Mutating a nanobody against a DUF6927 domain-containing protein

Target, a DUF6927 domain-containing protein from Rhodobacterales: MGWLFNNRVPADIRAEIERLCTHNDEERSTRPIRICRDGSIWTVAAEMTLKNGSEVPDGYQPDENGKFTFGAVFRTRKDHGGWGYRLDEENVGPEFARAPKSLIDILSPTSSDWANSWRKRCLENAARRARRLKDGDVIRLDQALEFNDGRKRKHFKVIIEKPQGYTRARTVFQCVETGVTCRISGFRRRAWDAMSPVGDPTEAKAATGLEKGN

Starting binder, a 124-residue nanobody: QVQLVESGGGLVQAGGSLRLSCAASRRLPFPYESAWFRQAPGKEREFVAKIGSGGGGITYGDSVKGRFTISRDNAEYLVYLQMDSLKPEDTAVYYCAARYFYSRSVGPERFYYWGQGTQVTVSS

In silico complex, binder last:
Amino acid sequence: MGWLFNNRVPADIRAEIERLCTHNDEERSTRPIRICRDGSIWTVAAEMTLKNGSEVPDGYQPDENGKFTFGAVFRTRKDHGGWGYRLDEENVGPEFARAPKSLIDILSPTSSDWANSWRKRCLENAARRARRLKDGDVIRLDQALEFNDGRKRKHFKVIIEKPQGYTRARTVFQCVETGVTCRISGFRRRAWDAMSPVGDPTEAKAATGLEKGN
Amino acid sequence: QVQLVESGGGLVQAGGSLRLSCAASRRLPFPYESAWFRQAPGKEREFVAKIGSGGGGITYGDSVKGRFTISRDNAEYLVYLQMDSLKPEDTAVYYCAARYFYSRSVGPERFYYWGQGTQVTVSS
Repeated sequence: MGWLFNNRVPADIRAEIERLCTHNDEERSTRPIRICRDGSIWTVAAEMTLKNGSEVPDGYQPDENGKFTFGAVFRTRKDHGGWGYRLDEENVGPEFARAPKSLIDILSPTSSDWANSWRKRCLENAARRARRLKDGDVIRLDQALEFNDGRKRKHFKVIIEKPQGYTRARTVFQCVETGVTCRISGFRRRAWDAMSPVGDPTEAKAATGLEKGN
Repeated sequence: QVQLVESGGGLVQAGGSLRLSCAASRRLPFPYESAWFRQAPGKEREFVAKIGSGGGGITYGDSVKGRFTISRDNAEYLVYLQMDSLKPEDTAVYYCAARYFYSRSVGPERFYYWGQGTQVTVSS
């Protein structure tokens, strides 16, 4: 478990993160140098300065001034009439790999396989978030959707349309196997891969029954 | 200097429970890590459990996994070890330890601050 609870939500959550990551004693100091937020997940780049005679943490090599930068994940949730929080090292599970490239780029190199896996996952997630869907793109969901016929399907064509009388475009998804269009609940949070057209874009269009658009 | 003081040790029957506490003389904030070790007569000091100051990084030694629970307070001064389903082989002096940065290494040489220990005796 490891969650810490209190009876009230801090008025300034960023300031609380700064306090939790700030320390100075006779052997070392720690301070946050960047804090980024994605929903209830905050990612911190913190700097440690080792003072004379202090041991170097496993997997890091401080610079000539005894400094190195490491990552931390601050997680929050509503609980017990207040809220709970948890501050973890950079090796937490994949759903918490939400740091932007700008934060990952300032972290010191490390030999920790867990930290490096987390950093790689953050960069992959950031790249995926930067992609924009285009009309005609074909995607594959990591988790298939179950349809009313009990079958599960994961391949969808993106259709971006602006019906007459509407002020902005909307995105719908067409099942590649059936041609049926639908909306995908929570799509922004779902994992998916872009598909290359299988040999011929006309074949994908013919399978769905759609004519060439515009 | 950080001083660590253990309490809560004592004599208990097999199958019983005890709760150990470790009080630090100052805050041990993130990224500090606290741990429990134990040493039975004639044996080397054995890793029992560790916890990071932010509540993460919880790890247990194989011999205590599922029976012991490590936890800590919000003020970052106290660490607890709840020991359930105690066995005679859990008889040892239990030591609180701390270090300034989390690590996967659990060797006692990686910890800088140590308490004096508290005796736990589990009778059959």

The site lay largely across the target's strands and neighbouring loops. It offered a hydrophobic patch, including Met48, Tyr60, Phe68, Phe70 and Leu87, along with acidic residues such as Asp25, Glu27, Glu55, Asp58 and Glu89. The nanobody met it mainly through its CDR1 and CDR3 loops, with a backbone contact from CDR2.

Every structure and binding outcome here came from prediction, not measurement. Each candidate was made by mutating the incumbent, the best binder so far, and was compared with it. Numbering is sequential along each chain and follows no antibody scheme.

The first candidate carried Phe101Val in CDR3, where the ring had rested against target Met48, Pro57, Tyr60, Phe68 and Phe70. With Phe101Val, the binder was predicted to bind much less avidly. No reliable complex emerged. Valine was probably too short to span this hydrophobic patch.

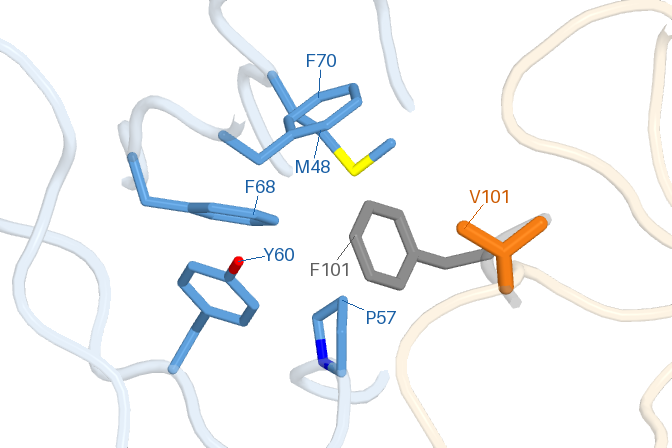
Phe101Val laid onto the earlier pose, with the old side chain gray, the new one orange, and target Met48, Pro57, Tyr60, Phe68 and Phe70 blue. The close-ups each come from a single predicted structure, whose polar contacts are dashed; the text counts only contacts that most of the models share.

Phe30Leu in CDR1 came with Tyr100Ile in CDR3. Phe30 had touched target Phe70, Ala72, Leu87 and Asp88, while Tyr100 had lain against target Arg28, Glu55 and Pro57, hydrogen-bonding to the Glu55 backbone. Computed binding showed a large loss relative to the incumbent. The variant could not be placed with confidence. Removing both rings plausibly cost packing, though neither mutation could be blamed individually.

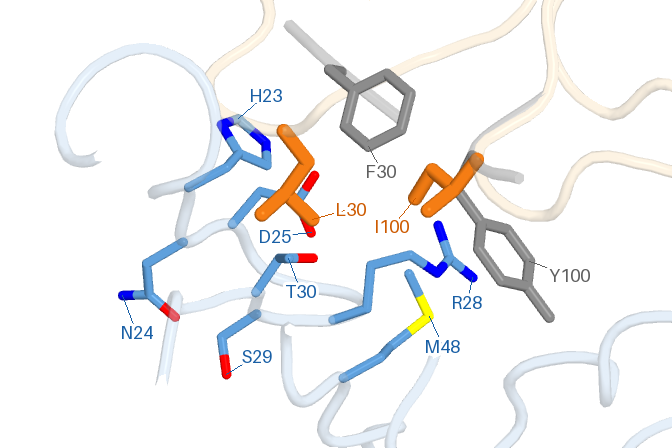
Phe30Leu and Tyr100Ile laid onto the earlier pose, near target His23, Asp25, Arg28 and Met48.

Ser103Asp changed a CDR3 serine that had only grazed target Asp58. Its effect on predicted binding was to weaken it greatly. The modelled placement was unreliable. An acid near Asp58 may have been unfavourable in this particular sequence, but the serine's faint contact explained little.

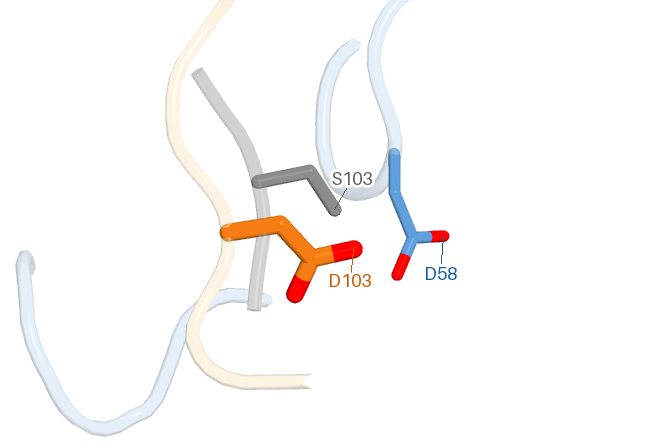
Ser103Asp beside target Asp58.

Tyr100Lys, Gly107Glu and Tyr112Arg were combined in CDR3. Tyr100 had contacted target Arg28, Glu55 and Pro57, Tyr112 had hydrogen-bonded to that same Glu55, and Gly107 had no lasting partner. The trio seemed to leave predicted affinity higher, and this candidate became the incumbent. Lys100 formed a salt bridge with target Glu27 and met target Arg28 through packing and a backbone hydrogen bond. Glu107 and Arg112 made no steady contact, and binder Tyr32 and Tyr113 lost their hydrogen bonds to the target. The new charge pair was a likely contributor, although it was not isolated.

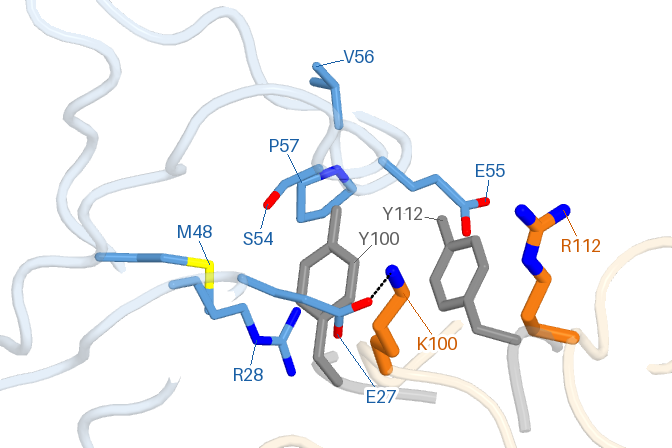
Tyr100Lys and Tyr112Arg with target Glu27, Arg28, Glu55 and Pro57.

Tyr32Leu altered a CDR1 residue that by now only brushed target Asp25, Glu27 and Arg28. It yielded a binder expected to grip far less firmly than the incumbent. No trustworthy pose was found. Such light contacts did not explain the loss; perhaps the ring supported the binder's own loops.

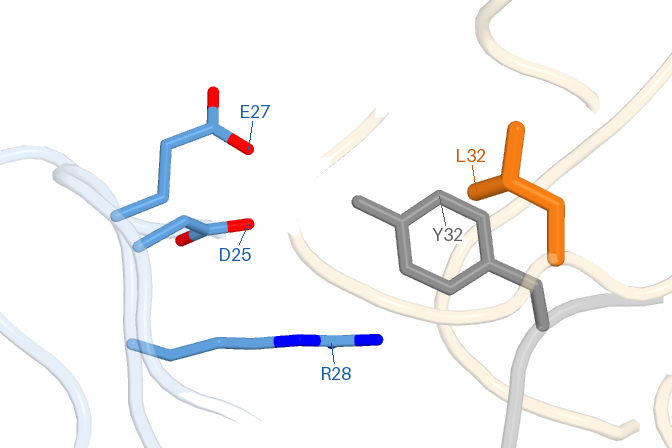
Tyr32Leu laid onto the earlier pose, near target Asp25, Glu27 and Arg28.

The next candidate combined Pro29Gln in CDR1, Ile58Asp in CDR2 and Lys100Trp. Pro29 had leaned on target His23, Ile58 had skimmed target Met1 and Gly2, and Lys100 had engaged target Glu27 and Arg28. In the prediction, this mutant looked like a step backward. Gln29 added a hydrogen bond to His23, Asp58 of the binder grazed target Arg86, and Trp100 spread over target Arg28, Met48, Leu50, Glu55 and Pro57. The added packing may not have repaid the lost salt bridge or proline rigidity.

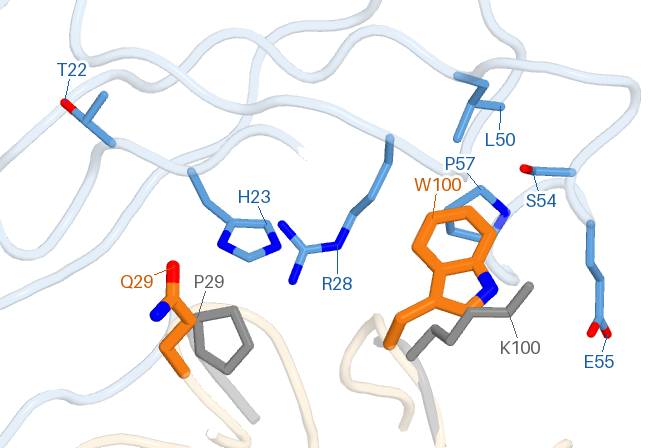
Lys100Trp and Pro29Gln with target His23, Arg28, Leu50, Glu55 and Pro57.

Gly54Ile and Gly56Asn replaced CDR2 glycines whose backbones had hydrogen-bonded to the backbone of target Leu87. With this pair, the binder was expected to bind far less avidly. Ile54 reached target Leu20, Phe74 and Leu87 and made a backbone hydrogen bond to target Tyr85, while Asn56 rested on Leu87. The original backbone pairing was gone, suggesting that it needed glycine's small size or flexibility.

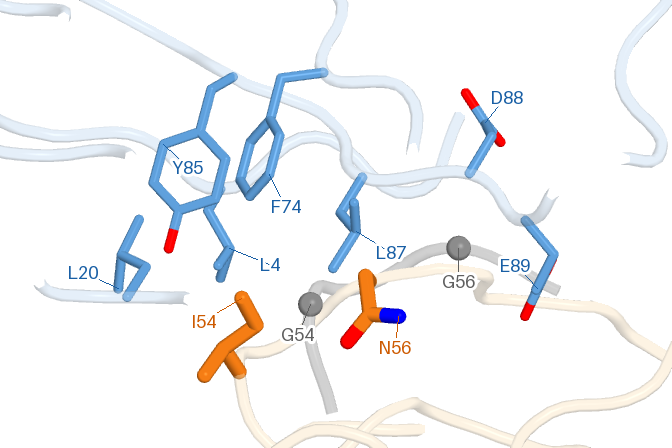
Gly54Ile and Gly56Asn with target Leu20, Phe74, Tyr85 and Leu87.

Ser103Asp returned alongside Arg110Lys in CDR3. Ser103 now had no stable contact, and Arg110 had formed a salt bridge with target Asp58. When binding was computed, the result was a gain over the incumbent, and both mutations were carried forward. Lys110 kept the bridge, while Asp103 sat near the like charge of Asp58. These contacts did not explain the gain. Since Ser103Asp alone had fared badly, its effect apparently depended on Lys110 or on the CDR3 mutations adopted in between.

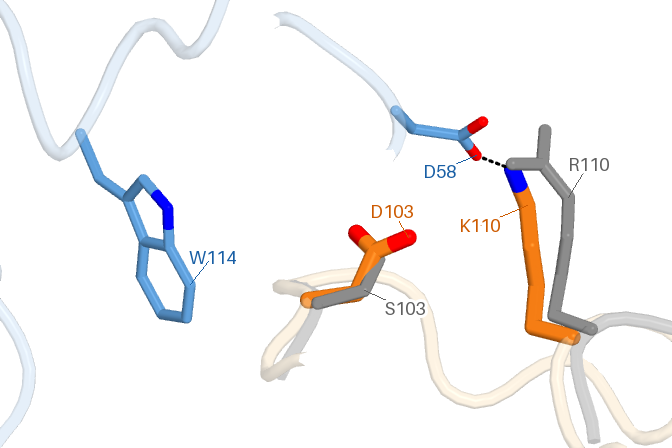
Arg110Lys and Ser103Asp with target Asp58 and Trp114.

Phe30Leu was next paired with Phe101Trp. Phe30 had sat on target Phe70, Ala72 and Leu87, and Phe101 on the patch around target Tyr60. Together the mutations sharply weakened modelled binding. Trp101 kept the old partners and added target Asn91, but the binder shifted, and Leu30 traded its packing for a backbone hydrogen bond to target Arg28. Resizing both hydrophobic anchors probably disturbed their joint fit.

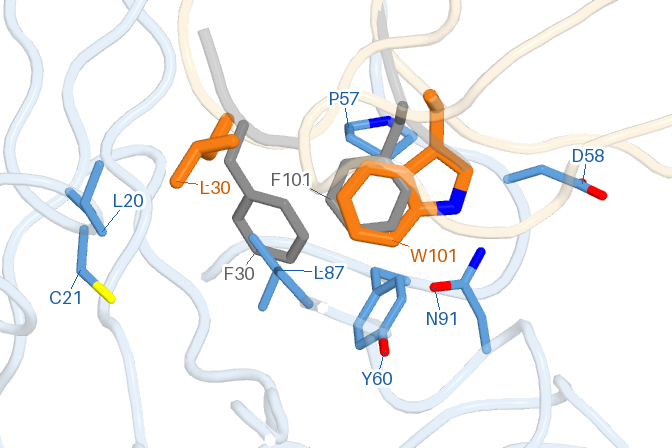
Phe101Trp and Phe30Leu with target Pro57, Tyr60, Leu87 and Asn91.

Another candidate carried Lys50Tyr in CDR2 with Phe101Trp and Tyr102Arg in CDR3. Lys50 had scarcely reached target Glu89, Phe101 had occupied its hydrophobic patch, and Tyr102 had touched target Phe70 and Glu89 while hydrogen-bonding to the Gly71 backbone. These changes appeared to leave computed affinity far lower. No dependable pose resulted, so crowding by tryptophan was only one possible cause.

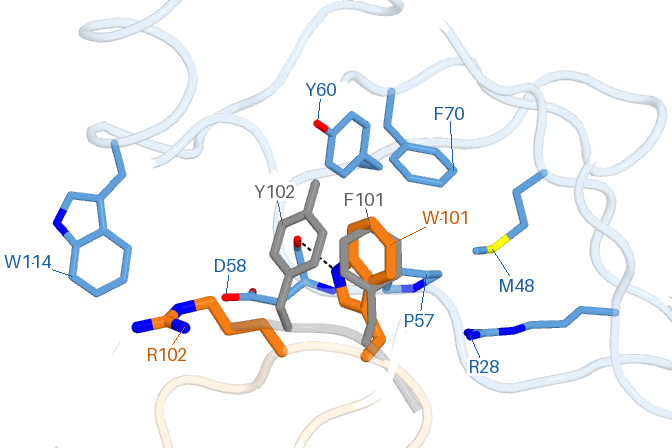
Phe101Trp and Tyr102Arg with target Met48, Pro57, Tyr60 and Phe70.

Arg26Lys and Arg27His changed the start of CDR1, where Arg26 had lightly touched target Asp25 and Arg27 had sat near the like charge of target Arg19. They yielded a binder predicted to grip less firmly. Lys26 still grazed Asp25, and His27 had no steady partner. Removing an apparent repulsion was not enough, and the contacts left the loss unexplained.

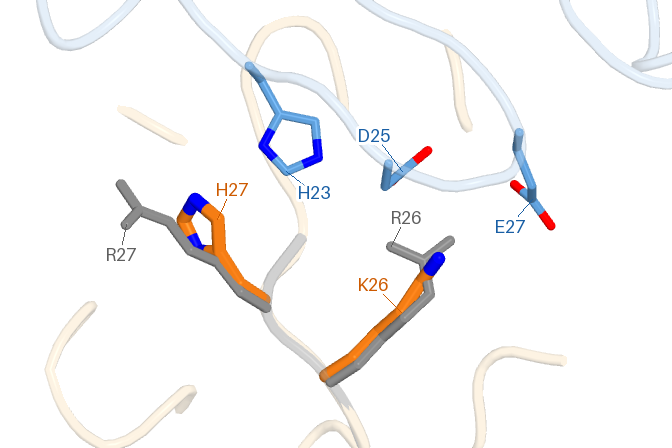
Arg26Lys and Arg27His near target His23, Asp25 and Glu27, with the old binder laid onto the new pose.

Phe101Ile replaced the ring lying against target Met48, Pro57, Tyr60, Phe68 and Phe70. As modelled, the mutant looked like a long step backward. Ile101 no longer reached Met48 or Phe68. Backbone hydrogen bonds from binder Gly54 and Gly57 also disappeared, as did the Lys100 salt bridge. As with valine, a smaller branched side chain seemed unable to seat the interface.

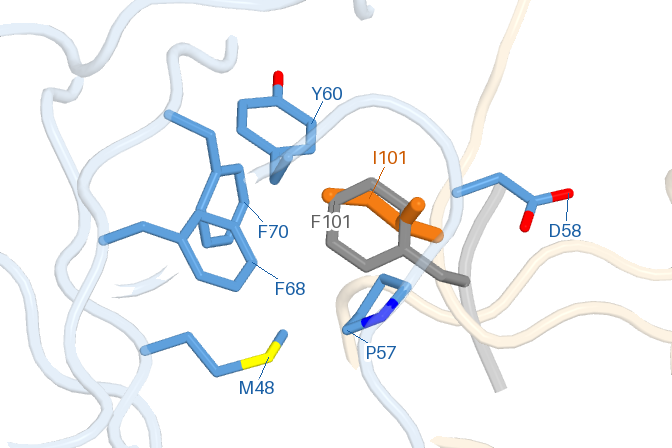
Phe101Ile with target Met48, Pro57, Tyr60, Phe68 and Phe70.

Glu33Asp shortened a CDR1 acid that had lain close to target Glu89. With Glu33Asp, the nanobody was predicted to bind much less avidly. Asp33 remained near the same negative charge, so the contacts offered no clear cause. Holding the carboxylate closer to the backbone may have disturbed the loop.

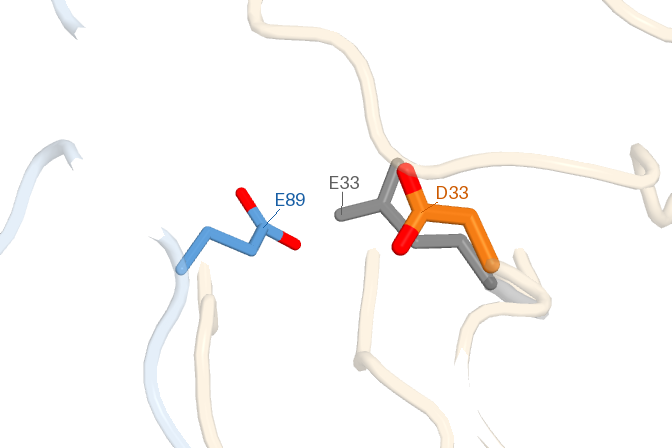
Glu33Asp beside target Glu89.

Tyr102Pro removed the ring that had contacted target Phe70 and Glu89 and hydrogen-bonded to the Gly71 backbone. Predicted binding showed a gain over the incumbent, and the mutation was kept. Pro102 settled against target Glu89 and Val92, with a backbone hydrogen bond to target Asn91. Binder Phe30 gained target Cys21, Ala46 and Glu89 as partners, and binder Glu33 was no longer close to Glu89. Proline may have stiffened CDR3 in a shape that also seated CDR1 better.

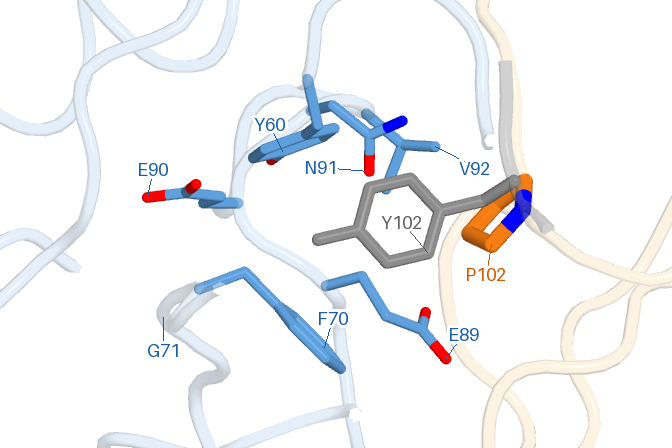
Tyr102Pro with target Phe70, Gly71, Glu89, Asn91 and Val92.

Pro31Leu in CDR1 was joined by Pro102Phe and Lys110Arg. Pro31 had rested on target Met48, Phe70 and Glu89, Pro102 had met target Glu89, Asn91 and Val92, and Lys110 had paired with target Asp58. Their combined effect was to weaken predicted binding severely. Leu31 retained only Phe70, Phe102 touched Phe70 and Glu89 without the Asn91 bond, and Arg110 kept the salt bridge. Losing the prolines plausibly spoiled the fit of both loops, though no mutation was isolated.

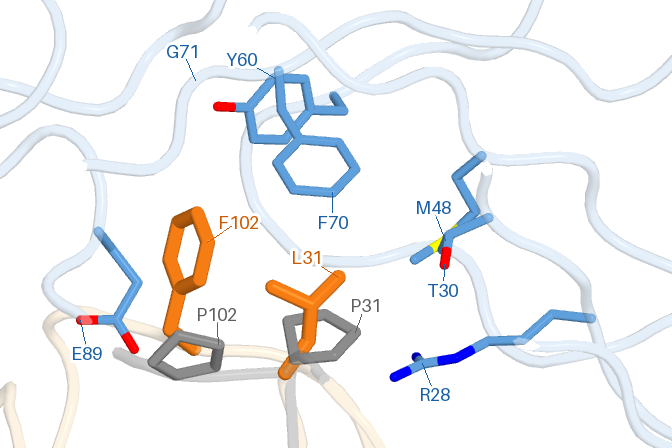
Pro31Leu and Pro102Phe with target Met48, Phe70 and Glu89.

Phe30Leu was then tried with Gly55Arg in CDR2. Phe30 had nestled among target Cys21, Ala46, Phe70, Ala72, Leu87 and Glu89, while Gly55 had brushed target Gly2, Leu4, Arg86 and Leu87. The pair seemed to leave modelled affinity much lower. Leu30 kept only Leu87, Arg55 grazed target Trp3 and Leu4, and the pose moved, separating binder Pro102 from target Asn91 and Val92. Lost aromatic packing was a likely cause, though the bulky arginine could have contributed.

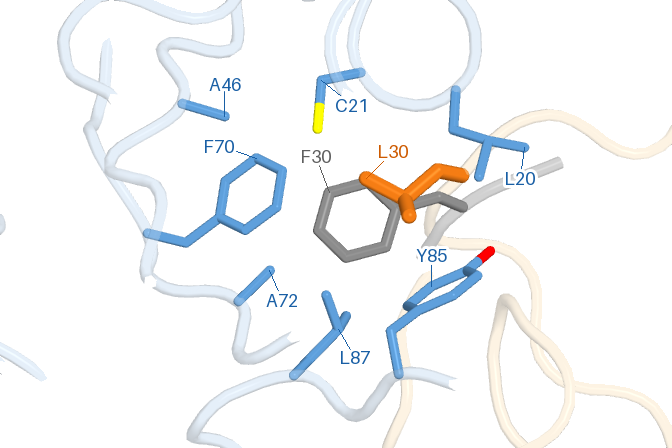
Phe30Leu with target Cys21, Ala46, Phe70, Ala72 and Leu87.

Pro29Ala changed the CDR1 proline resting on target His23. It yielded a binder computed to grip far less firmly than the incumbent. Ala29 still touched His23, and binder Arg26 gained a salt bridge with target Glu26, but binder Phe101 and Pro102 lost their packing against target Asn91 and Val92, respectively. Proline probably mattered more for loop shape than for its own contact.

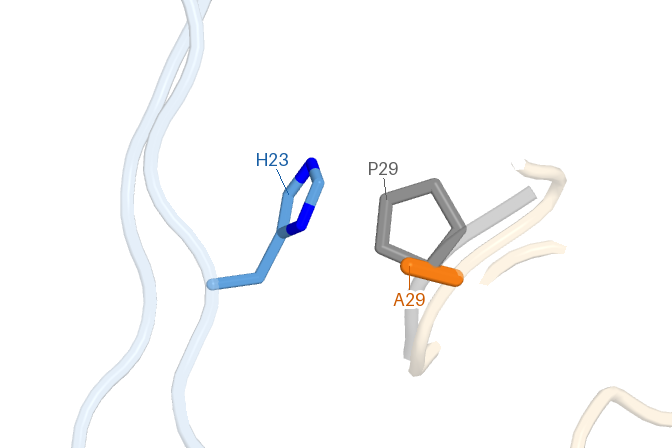
Pro29Ala beside target His23.

The best design overall was the incumbent established by Tyr102Pro. It carried Tyr100Lys, Tyr102Pro, Ser103Asp, Gly107Glu, Arg110Lys and Tyr112Arg, all in CDR3. Its interface was confidently modelled, and its predicted binding was far better than that of the starting nanobody.

Final sequence: QVQLVESGGGLVQAGGSLRLSCAASRRLPFPYESAWFRQAPGKEREFVAKIGSGGGGITYGDSVKGRFTISRDNAEYLVYLQMDSLKPEDTAVYYCAARKFPDRSVEPEKFRYWGQGTQVTVSS

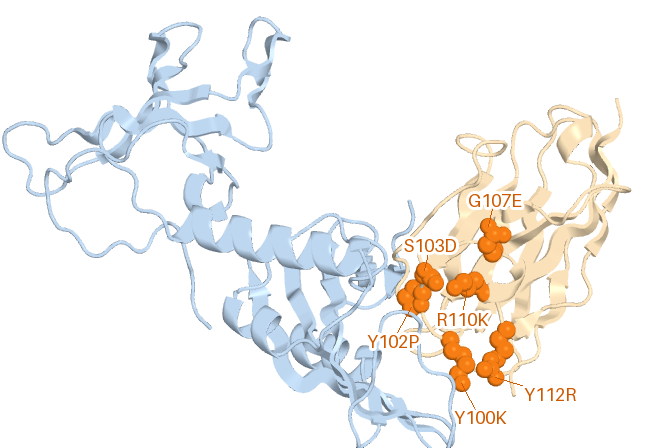
The whole final complex, with the target pale blue, the binder pale orange and the side chains that differ from the start as orange spheres.

Against this target, the predictions favored phenylalanines at binder positions 30 and 101, covering the hydrophobic surface around target Phe70. The evidence was firmest at 101, where valine and isoleucine each fared badly alone; Leu30 and Trp101 appeared only in losing combinations. Prolines were favored at 29 and 102, and less certainly at 31, probably to shape the loops around those anchors. Keeping the CDR2 glycines preserved backbone hydrogen bonds to target Leu87 and Asp88.

Around that core, the predictions favored positive side chains facing the target's acids. In the final model, binder Lys100, Lys110 and Arg112 paired with target Glu27, Asp58 and Glu55, respectively, although none was tested alone. The predictions argued against shrinking the aromatic anchors, adding bulk to the glycine stretch, and assuming that inconspicuous binder residues such as Arg26, Arg27, Tyr32 and Glu33 were free to change.